# Fitting a nanobody to a Vibrio lipoprotein

A surface that mixes oily and charged side chains poses a chemical problem: a binder must cover the nonpolar groups without stranding charges away from water or a partner. The target here, a lipoprotein from Vibrio (possibly a single domain of it), presents such a surface across helices, strands and loops.

Target sequence: MKKIQRSVLALSLLGLIAGCQLTASEPLQPTANQDIIESAKNELDGIEELEVSDEGVITFTQRLRTPGTYWIPARIKELSYDISCVQLSYFIDRGMVVKSAFLGARGRVEYYDMERCMKDTPFQ

Starting nanobody: QLQLVESGGGLVQAGGSMRLSCAASGTTDDYWMGWHRQAPGKQRELVAKIFFRFPFYDDSVKGRFTISRDNTKNTVYLQMNSLKVEDTAVYYCAADSLEGPSPSYWGQGTQVTVSS

The predicted pose of the binder on its target:
Amino acid sequence: MKKIQRSVLALSLLGLIAGCQLTASEPLQPTANQDIIESAKNELDGIEELEVSDEGVITFTQRLRTPGTYWIPARIKELSYDISCVQLSYFIDRGMVVKSAFLGARGRVEYYDMERCMKDTPFQ
Amino acid sequence: QLQLVESGGGLVQAGGSMRLSCAASGTTDDYWMGWHRQAPGKQRELVAKIFFRFPFYDDSVKGRFTISRDNTKNTVYLQMNSLKVEDTAVYYCAADSLEGPSPSYWGQGTQVTVSS
């Protein structure tokens, strides 16, 4: 139920005009084998904000908690990179994809794989 | 309005350990919680931050410092091991919302002095 409601909320918040409603690129394709996916399911079990799909996608989803608020783009961008490329780098390096979805006003959806993490590595 | 109170600072010899605590007046679940430090004549810099269970560290403290949280006490900790003289600074607890227009909240700071 909660997963379905989050998906519906995402569509509702982004369903303004036909065309490019999201700034994110199309989903990246995981290449991780089943052993890695199972390891991620076991190690990330109990982290409520994370879901691991059978296809090799780790999804981090957040929605605005307070009515009338909005996401701060610089902060959610930094968190998306840190979660994907720093914290989950073990799985990224082994072919998993991380999807970060910040649902609501000024939100975004980002996908990371190893290639993108290397390309987006900050220079300090 | 979230209030943050740091404790645990003081004087310690190089190579020693110290644990800082940051008590929050309410839940920290919605905040990016962090420790920053400011040495004399320097700008304040991030030391460590934590969001839910995801810790992040400045390279200068990786392997020596550990950030953690106790959600039942609304408290964030910084365990500092293998302390060096260059770790001497005022340490500040901070809470940053990911959502506007909420401001950042800061504690008043706690002094950490590492003597050789």

Both the structures and the effects of the mutations are computed predictions, not measurements. Residues are numbered sequentially along each chain, not by an antibody scheme, and the nanobody's binding loops are called CDR1, CDR2 and CDR3. Each variant is made from, and compared with, the working design, which is the best so far.

## L98D and E99I

In CDR3, Leu98 lies against the target's Trp71, Arg75 and Leu79 and shares a backbone hydrogen bond with Ile72. Its neighbor Glu99 touches target Leu64 and Trp71 and hydrogen-bonds to Thr69 and the Arg65 backbone. The pair of mutations is predicted to be severely damaging. No reliable binding arrangement emerges. Burying a carboxylate and removing hydrogen bonds are both plausible costs.

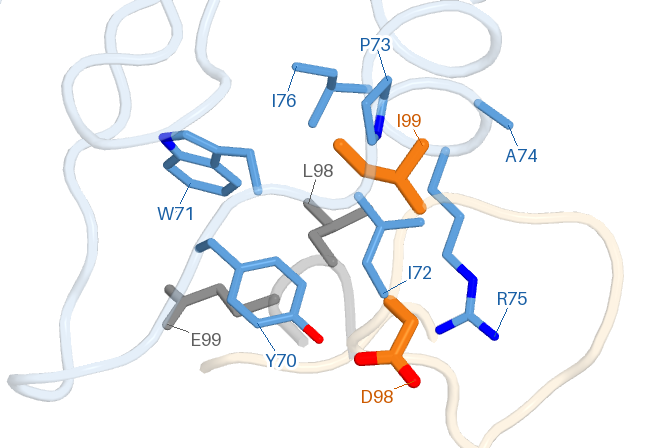
L98D and E99I are laid onto the earlier pose, with old side chains gray, new ones orange and target residues, including Trp71, Ile72 and Arg75, blue. Here and below, any dashes link polar atoms that lie close in one sampled model; the text goes by what most predictions agree on, which may be fewer bonds.

## G100L and P101W

The binder's Gly100 pairs its backbone with that of target Tyr70, on which binder Pro101 also rests. With both enlarged, the variant is expected to be a weaker binder. Its placement is uncertain, but the loop may lack room for such bulk or depend on the backbone shapes of glycine and proline.

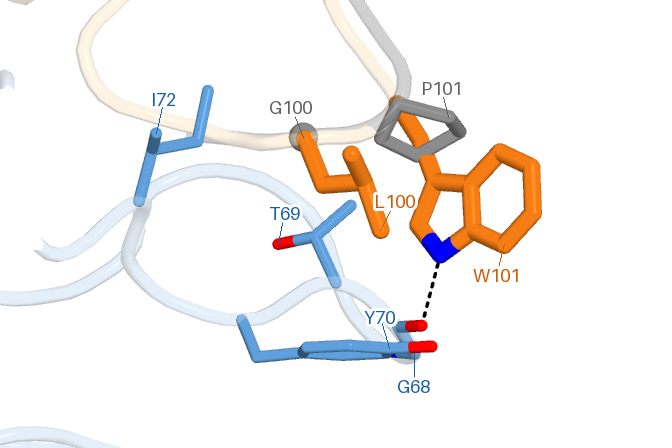
G100L and P101W appear beside target Thr69, Tyr70 and Ile72.

## F51S and S97K

Phe51 in CDR2 contacts the target's Phe60 and Leu79, while the backbone of binder Ser97 hydrogen-bonds to target Arg75. This combination is predicted to be damaging. The complex cannot be modelled with confidence; lost aromatic packing or a new positive charge near Arg75 could be responsible.

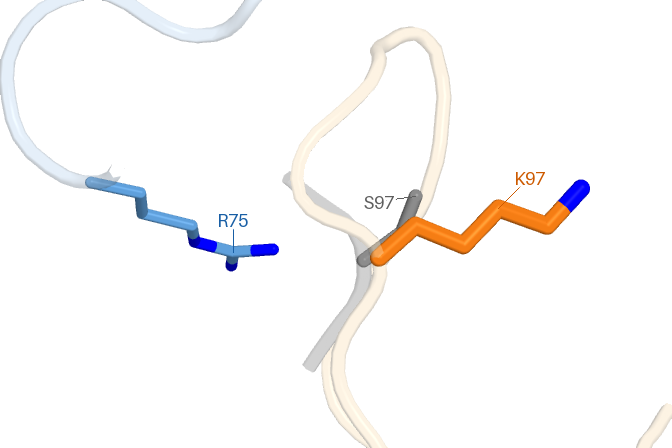
S97K is shown with target Arg75.

## D96L

Asp96 in CDR3 lies against target Arg75 and forms a salt bridge with it. Leucine here is predicted to be advantageous, and it enters the working design. It only grazes Arg75, while binder Phe54 and Phe56 gain contacts with target Phe60 and Val86, respectively. The salt bridge may not have repaid the cost of drawing aspartate out of water.

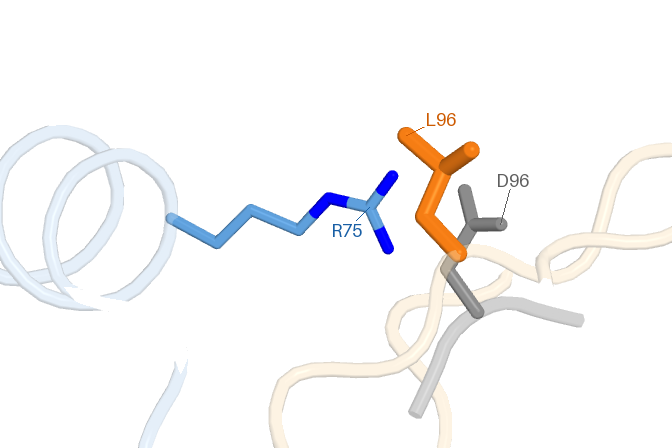
D96L is shown with target Arg75.

## S102L

Ser102 in CDR3 has no lasting contact with the target. The leucine variant is expected to be a stronger binder and is carried forward. Leu102 and binder Glu99 now both rest on target Thr69. The added packing seems to outweigh the loss of a salt bridge between binder Arg53 and target Glu49.

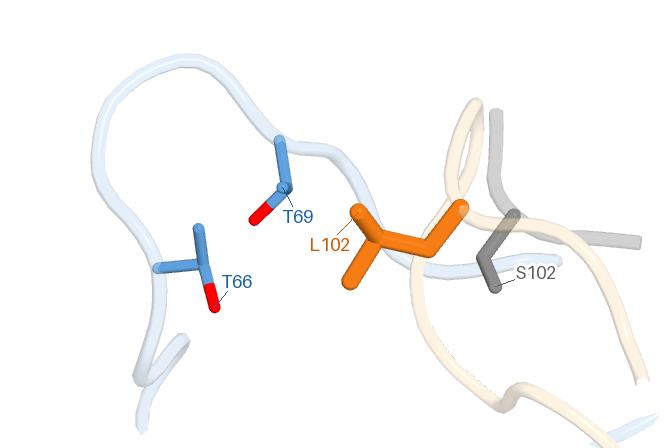
S102L appears near target Thr66 and Thr69.

## L96W

The binder's Leu96 makes only glancing contact with target Arg75. Tryptophan in its place is predicted to be highly damaging. It engages Arg75 no better, and binder Trp32, Glu99 and Pro101 lose their respective contacts with target Glu78, Trp71 and Tyr70. The large ring probably displaces the surrounding loops.

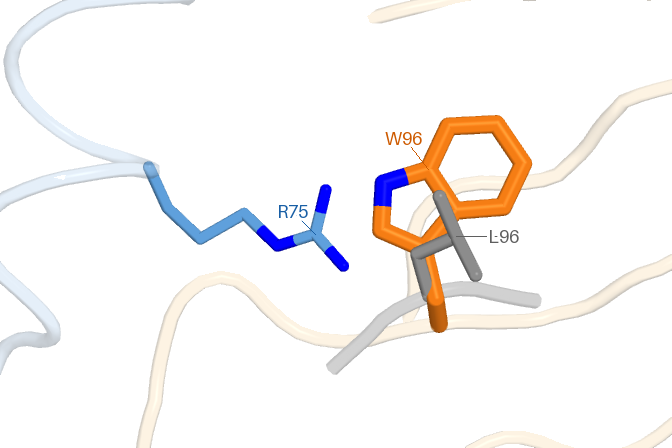
L96W is drawn beside target Arg75.

## F51E and L96I

Binder Phe51 now touches target Phe60, Gln62 and Leu79, and binder Leu96 brushes target Arg75. Weaker binding is expected when both are replaced. Ile96 settles against Arg75, but Glu51 keeps only Leu79 of the ring's partners and approaches target Asp82. Lost packing and repulsion between carboxylates are likely costs, although the mutations are not separated.

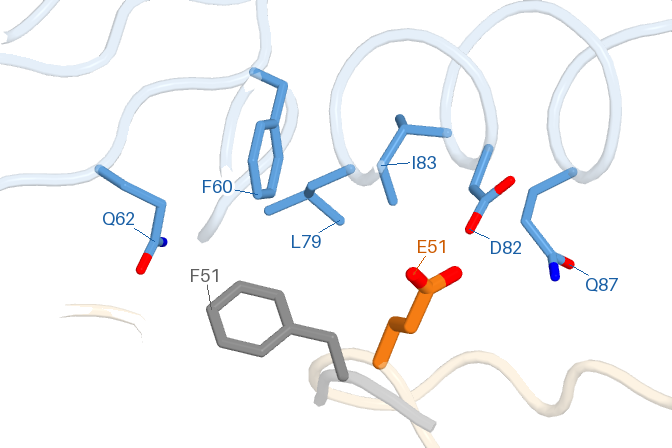
F51E is shown among target Phe60, Gln62, Leu79 and Asp82.

## L98I

Binder Leu98 sits among the target's Trp71, Arg75 and Leu79. Its isomer is predicted to be damaging. Ile98 keeps the backbone bond to target Ile72 and still touches Trp71 and Arg75, but no longer reaches Leu79. Shape appears to matter as well as oiliness, since isoleucine branches closer to the backbone.

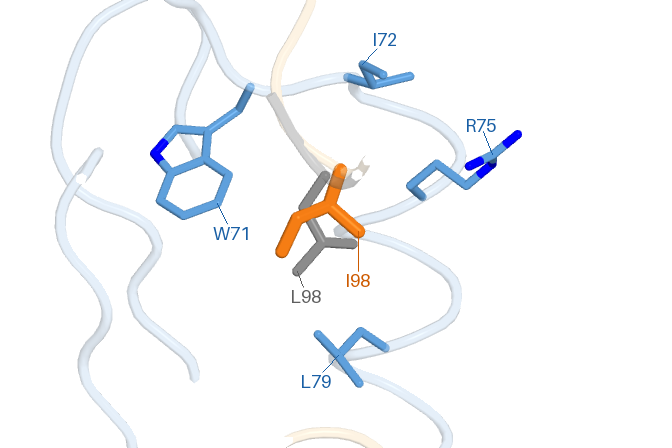
L98I appears with target Trp71, Ile72, Arg75 and Leu79.

## D29W and S97M

The backbones of binder Asp29 and Ser97 hydrogen-bond to target Arg65 and Arg75, respectively. This variant is expected to be a much weaker binder. Trp29 finds no stable partner, and Met97 merely skims target Ile72 and Arg75. The backbone bonds disappear, suggesting that larger side chains shift the main chain.

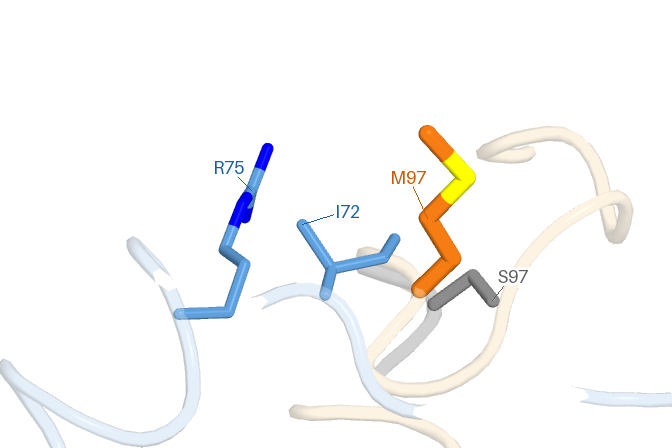
S97M is drawn with target Ile72 and Arg75.

## W32Y and S104D

Trp32 in CDR1 rests on target Glu78 and Leu79, and Ser104 in CDR3 hydrogen-bonds to target Arg75. Together the mutations are predicted to be advantageous, and both join the working design. Tyr32 preserves the packing and adds a hydrogen bond to target Asp82, while Asp104 forms a salt bridge with Arg75. Either new interaction could supply the gain.

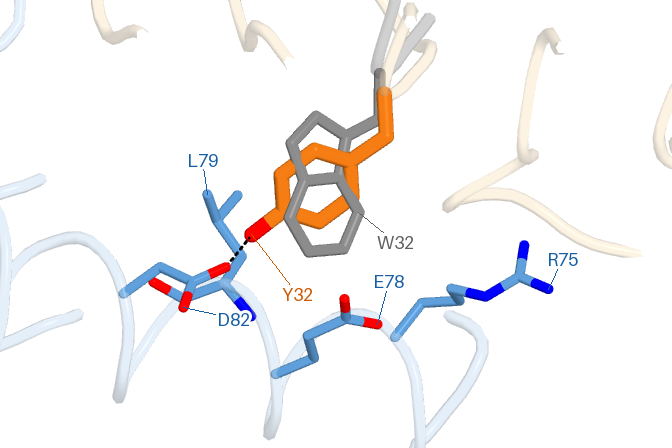
W32Y appears with target Glu78, Leu79 and Asp82.

## K49R and F54Q

Binder Lys49 forms salt bridges with target Glu78 and Asp82. Binder Phe54 nestles among target Ile47, Glu49, Leu50, Ile83 and Gln87. Changing both is predicted to be very damaging. Arg49 bridges only to Glu78, and Gln54 touches just target Val86 and Gln87. A polar amide is probably a poor filler for this largely nonpolar patch, though the lost salt bridge may contribute.

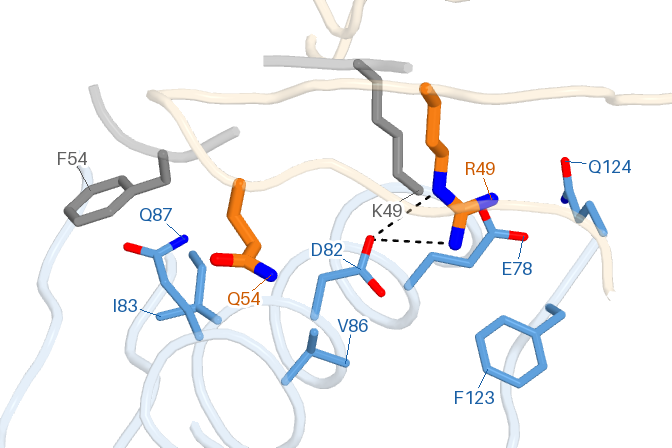
K49R and F54Q are shown with target Glu78, Asp82, Val86 and Gln87.

## D104Y

The binder's Asp104 pairs its charge with target Arg75. The tyrosine variant is expected to be a weaker binder. Tyr104 makes no persistent contact, and binder Leu102 parts from target Thr69. This single mutation supports the inference that a small acidic residue suits position 104.

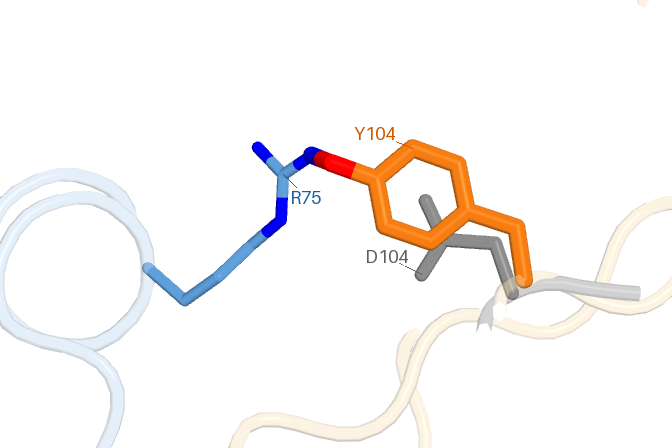
D104Y is shown beside target Arg75.

## F51M and P101R

Binder Phe51 covers target Phe60, Gln62 and Leu79, and binder Pro101 leans on target Tyr70. These mutations are predicted to be damaging. Met51 retains only Leu79. Arg101 lies against target Thr69 and hydrogen-bonds to the target's Gly68 backbone, while its own backbone bonds to Thr69. The new bonds apparently fail to make up for the packing of the lost rings.

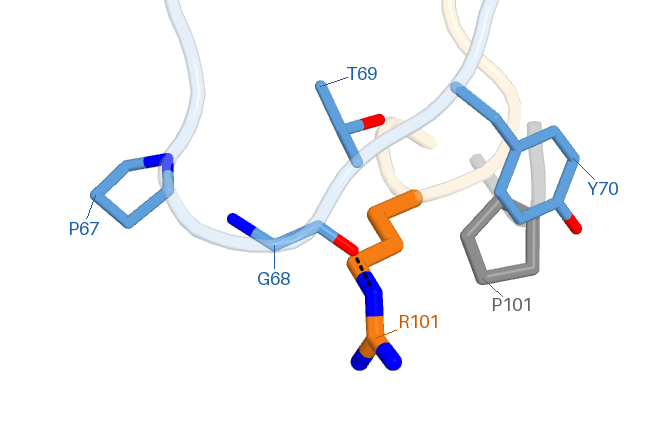
P101R appears alongside target Gly68, Thr69 and Tyr70.

## F54I and D104T

Binder Phe54 occupies the patch around target Ile47, Leu50 and Ile83, while binder Asp104 bridges to target Arg75. Far weaker binding is expected for this variant. Ile54 touches only the helical target residues Asp82, Ile83, Val86 and Gln87, and Thr104 scarcely meets Arg75. Binder Phe51 also leaves target Phe60 and Gln62, so a shifted CDR2 may compound the lost charge pair.

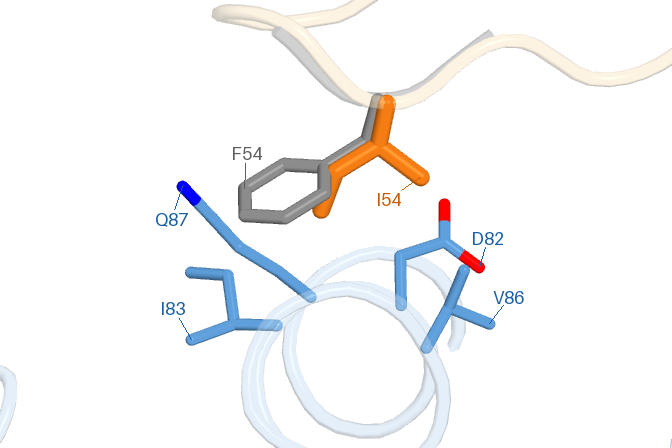
F54I is shown with target Asp82, Ile83, Val86 and Gln87, with the old binder laid onto the new pose.

## R53N and G100A

Binder Arg53 forms a salt bridge with target Glu49, and binder Gly100 bonds backbone to backbone with target Tyr70. The pair is predicted to be tolerated, with no clear change, so the working design stays. Asn53 has no regular partner, while Ala100 keeps the backbone bond and contacts target Tyr70 and Ile72. The mutations may each be neutral, or their effects may cancel.

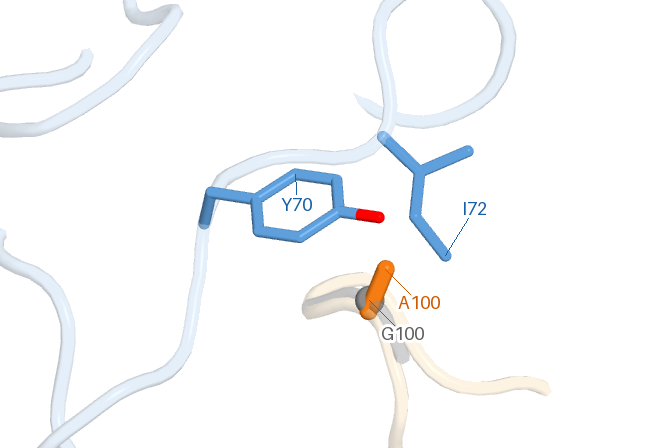
G100A is drawn with target Tyr70 and Ile72.

## K49N and F54D

The binder's Lys49 pairs with target Glu78 and Asp82, and its Phe54 lies against target Ile47, Leu50 and Ile83, among others. The result is expected to be a much weaker binder. No dependable complex is obtained. Removing a positive charge beside acidic residues and bringing a negative one to an oily patch are both likely to be costly.

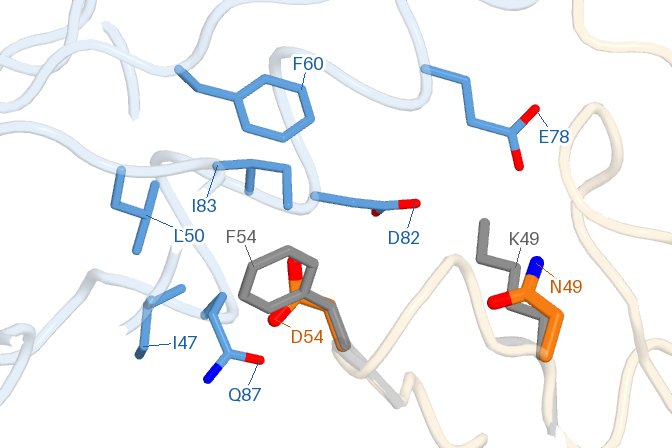
K49N and F54D are laid onto the earlier pose near target Ile47, Leu50, Glu78, Asp82 and Ile83.

## K49R and G100V

Binder Lys49 again starts paired with target Glu78 and Asp82, and binder Gly100 with the target's Tyr70 backbone. This combination is predicted to be damaging. Yet Arg49 keeps the salt bridges, and Val100 keeps the backbone bond while touching target Tyr70 and Ile72. These local contacts do not explain the outcome, although losses elsewhere, such as binder Phe54 leaving target Ile47, suggest a disturbed fit.

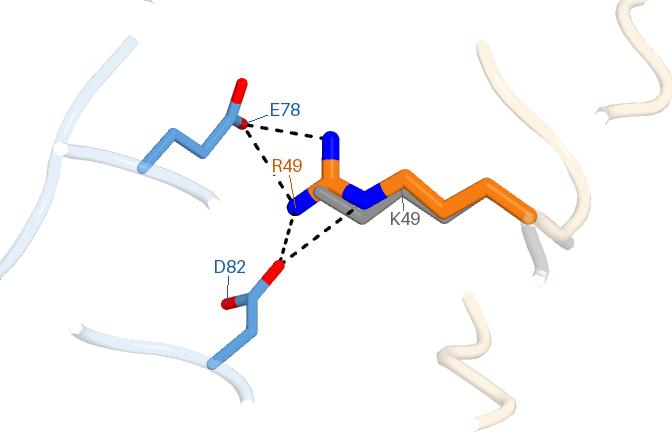
K49R appears with target Glu78 and Asp82.

## D30Q and F52K

Asp30 in CDR1 forms a salt bridge with target Arg65, and Phe52 in CDR2 touches target Glu49 and Arg65. The variant is expected to be a stronger binder and becomes the working design. Gln30 rests on Arg65 and hydrogen-bonds to the target's Arg63 backbone, while binder Asp29 takes over the salt bridge. Lys52 lies against Glu49, where its charge may help even without a salt bridge. Neither mutation can be credited alone.

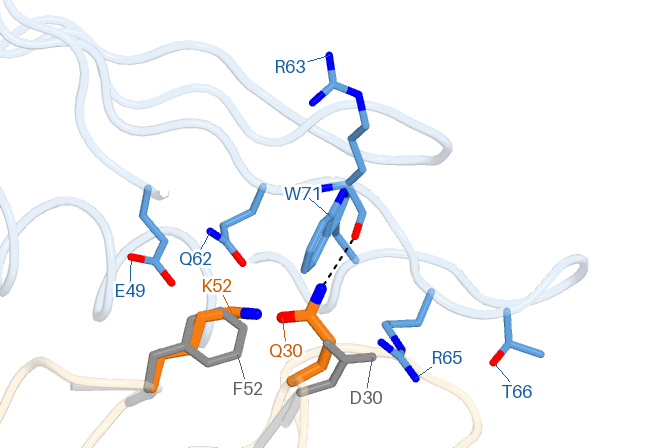
D30Q and F52K are shown with target Glu49, Arg63 and Arg65.

## R53G

Binder Arg53 touches target Ile47 and bridges to target Glu49. Removing its side chain is predicted to be tolerated, with essentially no change, and the working design keeps arginine. Gly53 makes no sustained contact, so the arginine's interactions probably bring little net benefit.

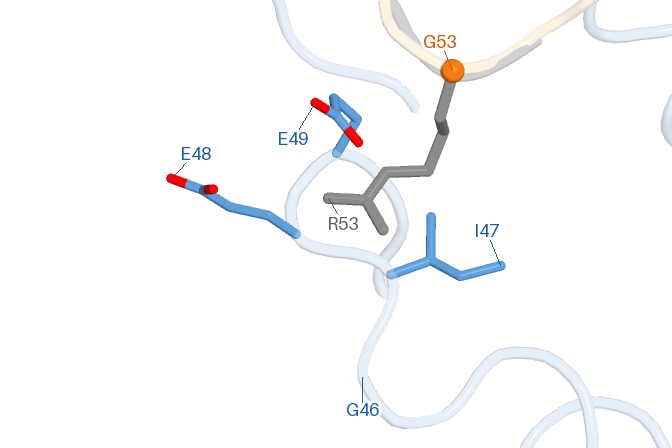
R53G is drawn near target Ile47 and Glu49.

## What this target wants from a binder

The best design overall carries D30Q, W32Y, F52K, D96L, S102L and S104D. It is expected to be a much stronger binder than the start, and its interface is modelled with confidence.

Final sequence: QLQLVESGGGLVQAGGSMRLSCAASGTTDQYYMGWHRQAPGKQRELVAKIFKRFPFYDDSVKGRFTISRDNTKNTVYLQMNSLKVEDTAVYYCAALSLEGPLPDYWGQGTQVTVSS

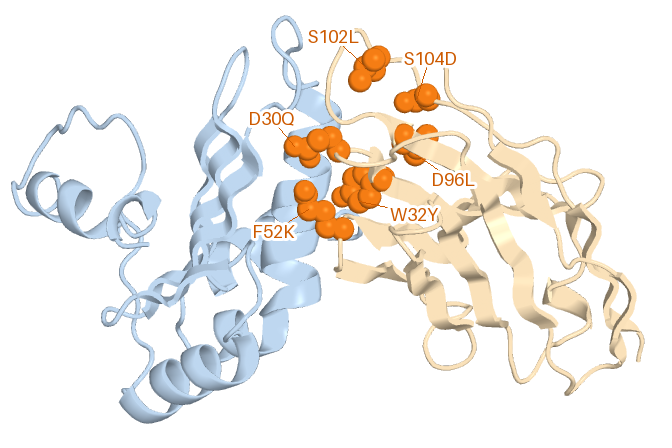
The whole final complex shows the target in pale blue and the binder in pale orange, with side chains that differ from the start as orange spheres.

The predictions favor well-fitted nonpolar side chains at the heart of the interface: binder Phe51 on target Phe60 and Leu79, binder Phe54 among target Ile47, Leu50 and Ile83, and binder Leu98 against target Trp71 and Leu79. Only Leu98 is tested alone, but every variant replacing either phenylalanine fares worse. CDR3 also holds the target through backbone hydrogen bonds, and it appears best served by Ser97, Glu99, Pro101 and glycine or alanine at 100.

Around this core, the favored polar groups complement the target's charges. Binder Lys49 and Tyr32 face the target's acidic Glu78 and Asp82, binder Asp104 meets target Arg75, binder Asp29 and Gln30 engage target Arg65, and binder Lys52 lies by target Glu49. Not every salt bridge earns its place, since binder Arg53 seems dispensable and leucine is preferred to aspartate at 96. Leucine is also favored at binder position 102, although its contact with target Thr69 does not persist in the final model.

In the binder, the predictions argue against acidic or other polar replacements at 51, 54 and 98, and against even isoleucine at 98. They also disfavor tryptophan at 96, tyrosine at 104, and combinations that add substantial bulk where the backbone itself bonds to the target.